A nanobody against a Myxococcia 4Fe-4S ferredoxin-type domain-containing protein

The target was a 4Fe-4S ferredoxin-type domain-containing protein from Myxococcia, possibly a single domain of it. The site combined helical surface with acidic loops, and the binder was a nanobody, numbered here sequentially along its chain.

Target sequence: MNKLARMFKLGLAYTVALFTAFASLPACDDLEAAYDCNQICNRYQECLDDDYDTSACASRCRDDAENDNFADQAEDCQACIDDRSCVDATFGCAAECAAIVP

Starting nanobody: QVQLQESGGGLVQAGGSLRLSCAASGRTFSIPYMGWFRQAPGKEREFVAAIDRSGSDIKYVDSVKGRFTISRDNSKNTVYLEMNSLKPEDTAVYYCGAAVILKYSGGLSTVVYYWGQGTQVTVSS

On the target, the site took in helical Y44, E46, C47 and L48, the adjoining loop residues D49, D51, Y52 and D53, a mostly helical stretch from S85 to A94, and the terminal P102. All structures and binding effects below were predicted from modelled interfaces, and none was measured. Each design was made from, and compared with, the best so far, called the parent. Replacements always refer to the nanobody.

K59R+A99I+K103H gave a large predicted loss, and the complex could not be placed with confidence. In the parent, K59 in CDR2 and K103 in CDR3 formed salt bridges with target D88 and D49 respectively, while A99 lay against target F91. Histidine is mostly neutral and isoleucine needs more room than alanine, so lost charge or crowding may have contributed.

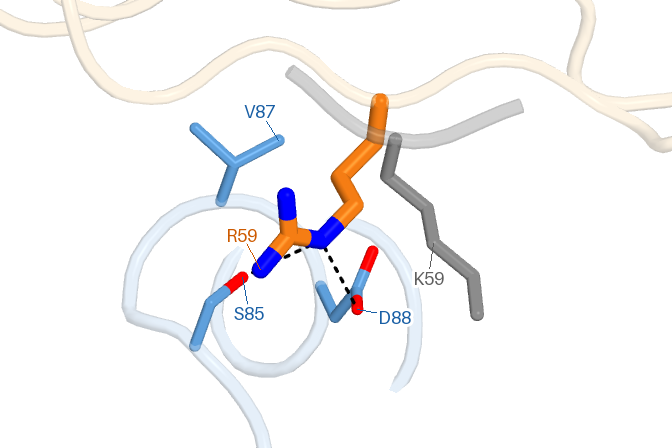
K59R beside target S85, V87 and D88, with the old side chain in gray, the new one in orange and target residues in blue. Only one of the repeated predictions is pictured each time, with dashes for its possible hydrogen bonds; the discussion ignores those that don't recur across predictions.

T110A+Y113F, both in CDR3, also came out far behind in the prediction, with no reliable pose. T110 had made no steady contact, whereas Y113 had rested on target T90, F91 and A94 and hydrogen-bonded to the T90 backbone. Both replacements removed a hydroxyl, but their effects could not be separated.

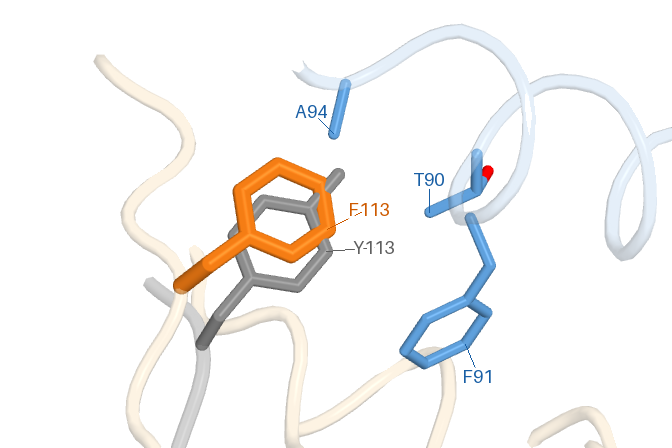
Y113F with target T90, F91 and A94.

With Y33H+M34V, predicted affinity fell sharply. Y33 in CDR1 had hydrogen-bonded to the backbone of target C47 and spanned L48, C86, V87, T90 and F91. The smaller histidine kept the bond but covered only T90 and F91, and position 34 merely grazed F91 either way. CDR2 also loosened around target V87, which a new salt bridge from binder R53 to target D50 apparently did not offset.

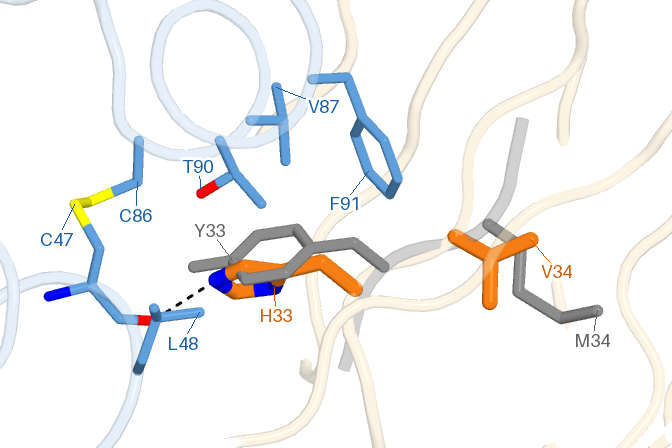
Y33H and M34V near target C47, L48, V87, T90 and F91.

Y33H+M34V+V111L was about level with the parent in the prediction. H33 now leaned on target C86 and V87, and the longer leucine in CDR3 reached target P102 as well as L48. V111L was the only difference from the previous design, so it compensated in this background, perhaps through that extra hydrophobic contact.

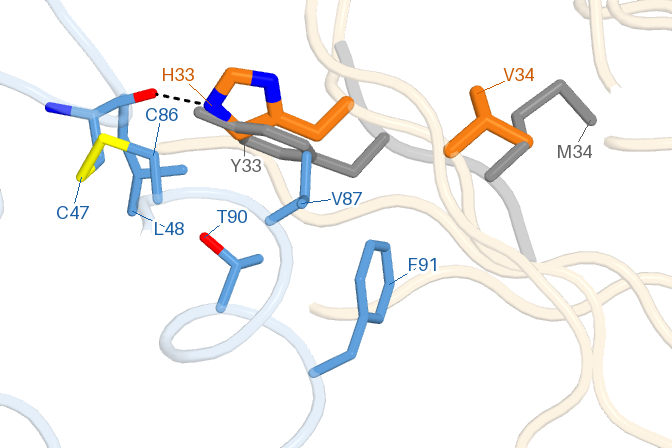
Y33H and M34V with target C47, L48, C86, V87, T90 and F91.

D57N+A98G+A99F brought a large predicted loss and left the binding pose uncertain. D57 in CDR2 had hydrogen-bonded to target S85 and the backbone of C86 and V87, an arrangement well suited to a carboxylate. Asparagine may have served less well there, and a ring at 99 may have crowded target F91, which A98 had only brushed.

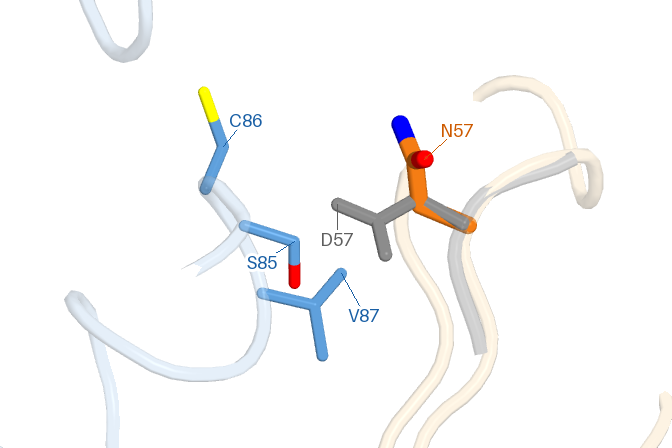
D57N laid onto the parent's pose, beside target S85, C86 and V87.

P32R+Y33H+I101L produced a predicted gain and became the parent. P32 had made no steady contact, but arginine lay against target L48 and hydrogen-bonded to its backbone. H33 kept the bond to target C47 and covered V87, T90 and F91, while residue 101 in CDR3 shifted from target L48 to D49. Binder K103 gained a salt bridge with target D51. R32 plausibly took over the coverage of L48 that the other two replacements gave up, though no design tested it alone.

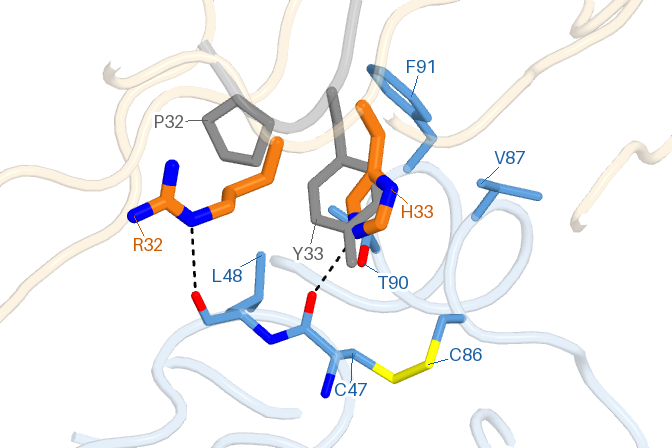
Y33H and P32R with target C47, L48, C86, V87, T90 and F91.

Predicted affinity dropped steeply with H33F+A98P+S109H, which yielded no dependable pose. Phenylalanine could not supply the side-chain hydrogen bond to target C47 that tyrosine and histidine had both made. S109 in CDR3 had bonded to target Y44 and D49, where histidine might not fit, and proline could have distorted the base of that loop.

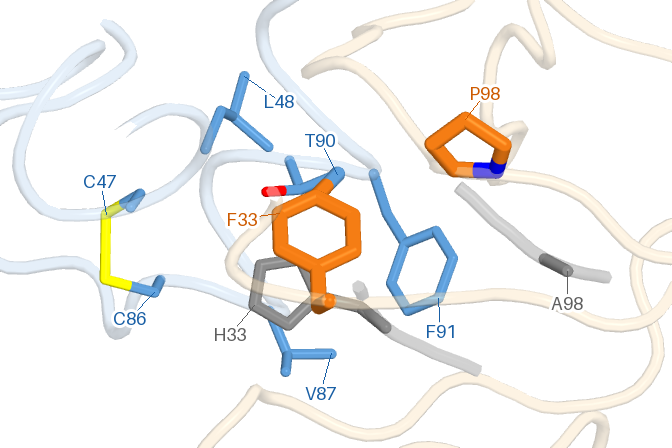
H33F and A98P near target C47, L48, V87, T90 and F91.

R32Y+G35I+K103D came out far behind in the prediction, again without a trustworthy pose. It replaced the arginine that held target L48, added bulk at a glycine close to target F91, and reversed the charge that had paired with target D49 and D51. Repulsion from that acidic loop was one likely contributor.

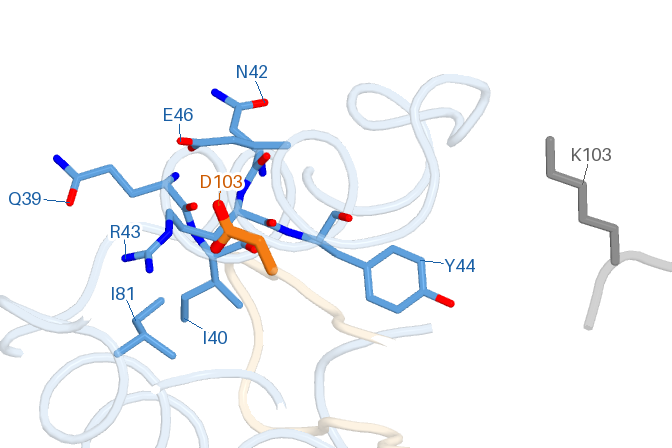
K103D laid onto the parent's pose, with target Q39, I40, N42, R43, Y44, E46 and I81.

K59P+G97L+A99M led to a large predicted loss. Proline still touched target D88 and added V87, L97 pressed on target F91, and M99 extended from F91 to L48 and T90. However, binder H33 lost its bond to target C47 and R32 no longer lay against target L48. The larger side chains seemed to make their contacts at the expense of CDR1.

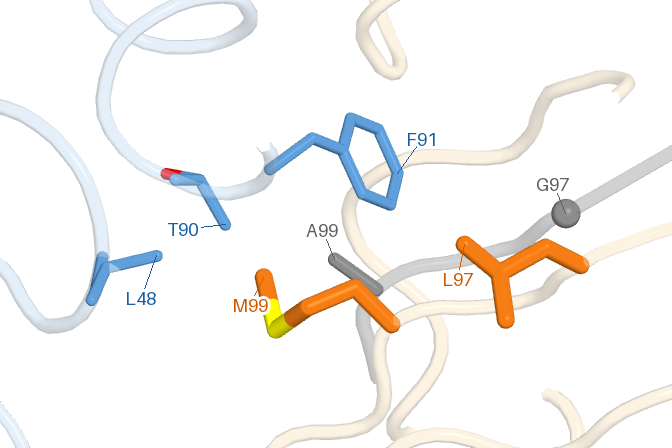
A99M and G97L with target L48, T90 and F91.

L108Q+Y113F came out ahead in the prediction and was carried forward. F113 gave up the hydrogen bond to target T90 but stayed on T90, F91 and A94, and binder framework residue F47 gained contact with F91. Position 108 had no steady contact before or after, so glutamine may simply have suited an exposed spot. The hydroxyl at 113 was dispensable here, which cast suspicion on T110A in the earlier pairing, although the parent had since changed.

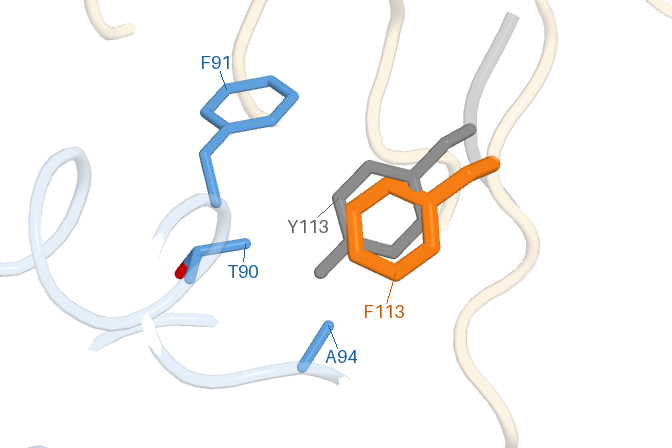
Y113F against target T90, F91 and A94.

For T110A+V111L, the result was a large predicted loss. In this parent T110 hydrogen-bonded to the backbone of target P102, and alanine lost that contact. L111 kept target L48 but left Y44. Binder S109 also lost its bonds to target Y44 and D49, and K103 its salt bridge with target D51, suggesting that CDR3 had shifted. Since V111L had helped before, T110A was the stronger suspect.

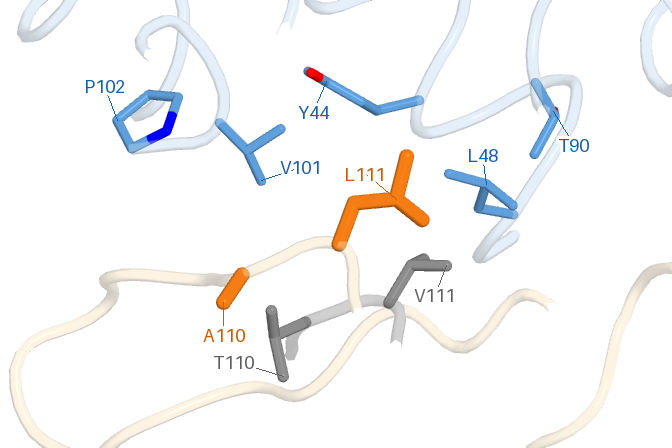
V111L and T110A with target Y44, L48, T90, V101 and P102.

R32S+S109D+T110I fell far behind in predicted affinity, and no pose could be assigned confidently. Serine lacked the reach of arginine toward target L48, and isoleucine had no hydroxyl to offer target P102. Aspartate put a negative charge where S109 had bonded to target D49, probably an unfavorable pairing.

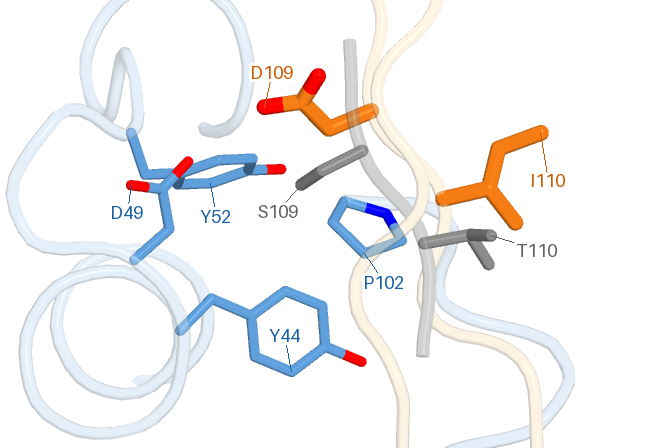
S109D and T110I near target Y44, D49, Y52 and P102.

H33Y+F113I gave a large predicted loss. The restored tyrosine kept the bond to target C47 and regained L48, but I113 touched only F91, leaving T90 and A94. Binder F47 came off target F91, and D57 lost its bonds to target S85 and C86. Because Y33 retained its contacts, losing the broad ring at 113 seemed the likelier cause.

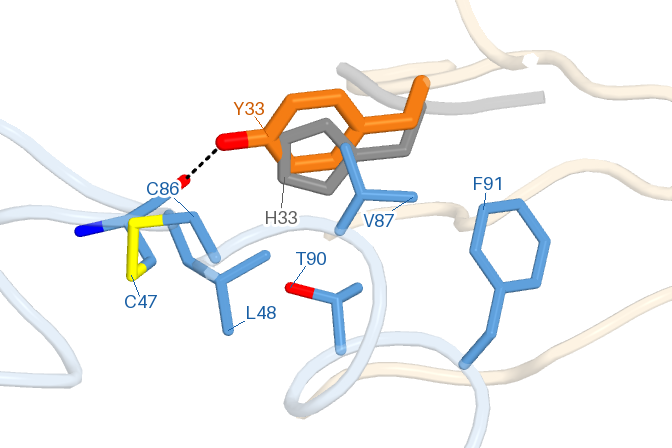
H33Y with target C47, L48, C86, V87, T90 and F91.

Predicted affinity fell heavily with I51Y+S109G+V111F, and the pose was unresolved. Glycine removed the hydroxyl that had served target Y44 and D49, while phenylalanine may have been too large for the place V111 filled against target Y44 and L48. I51 in CDR2 had scarcely reached target V87, so any effect of tyrosine there may have been on the nanobody's own fold.

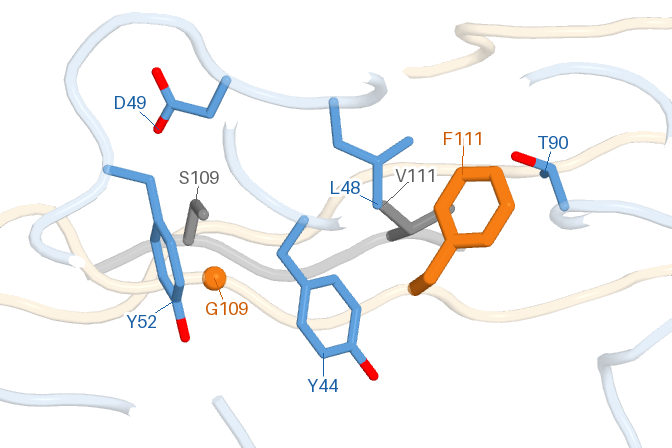
V111F and S109G near target Y44, L48, D49, Y52 and T90.

K59R+G97Q+T110W ended far behind the parent in the prediction. R59 hydrogen-bonded to target S85 and touched V87 and D88, but lacked the salt bridge lysine had made with D88. W110 rested on target P102 without the backbone bond, and Q97 placed a polar group against target F91. The lost polar interactions may have outweighed the new contacts.

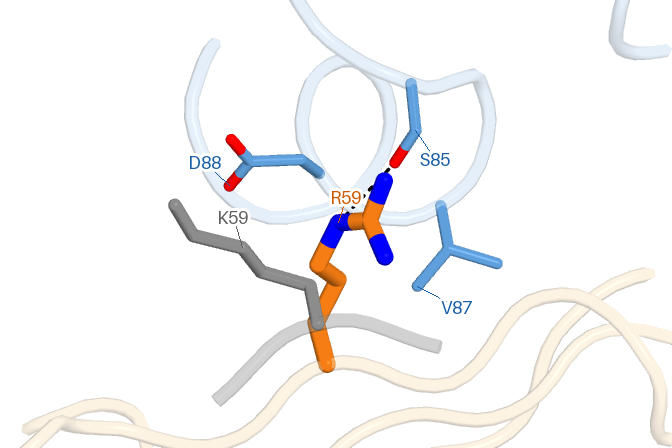
K59R with target S85, V87 and D88.

F29D+L101I+S105G delivered a predicted gain and became the parent. Restoring isoleucine moved residue 101 from target D49 back to L48, a better hydrophobic match. Binder K103 now lay against target D49, and G107 formed a backbone-to-backbone hydrogen bond with target D53, although V111 left target Y44. Neither position 29 nor 105 made steady contact. Glycine may have let CDR3 settle, but the contacts showed no role for F29D.

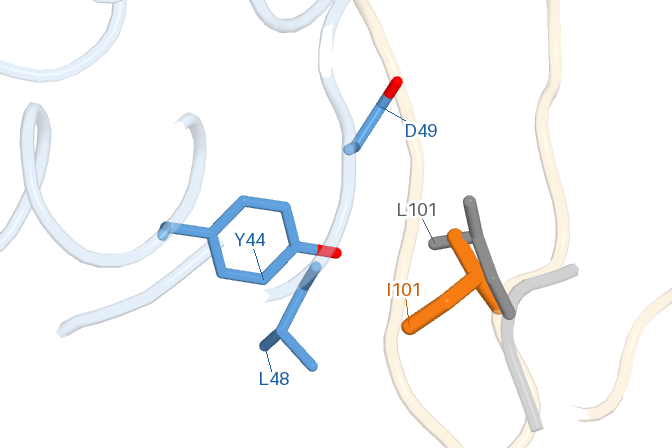
L101I with target Y44, L48 and D49.

That design was the best overall, far ahead of the start in predicted affinity and with a confidently modelled interface. It carried F29D+P32R+Y33H+S105G+L108Q+Y113F.

Final nanobody: QVQLQESGGGLVQAGGSLRLSCAASGRTDSIRHMGWFRQAPGKEREFVAAIDRSGSDIKYVDSVKGRFTISRDNSKNTVYLEMNSLKPEDTAVYYCGAAVILKYGGGQSTVVFYWGQGTQVTVSS

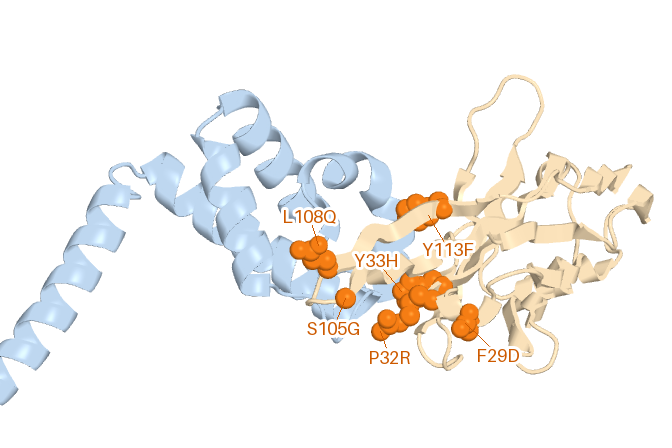
The whole final complex, with the target in pale blue, the binder in pale orange and side chains that differ from the start as orange spheres.

The predictions favored a hydrophobic center edged with polar contacts, though grouped replacements left individual contributions uncertain. The target's T90, F91 and A94 patch suited an aromatic ring at binder 113, with F37 and A50 also meeting F91. Target C47 and L48 suited a hydrogen-bonding ring at 33, best as histidine alongside R32, and an aliphatic residue at 101. Around the edge, the favored design kept D57 for target S85 to V87, K59 for target D88, K103 for target D49 and D51, and small hydroxyl side chains at 109 and 110 for target Y44, D49 and P102. The predictions argued against extra bulk near target F91 at binder 35, 97 or 99, negative charge at 103 or 109, and replacing T110, since every design that did so came out far behind.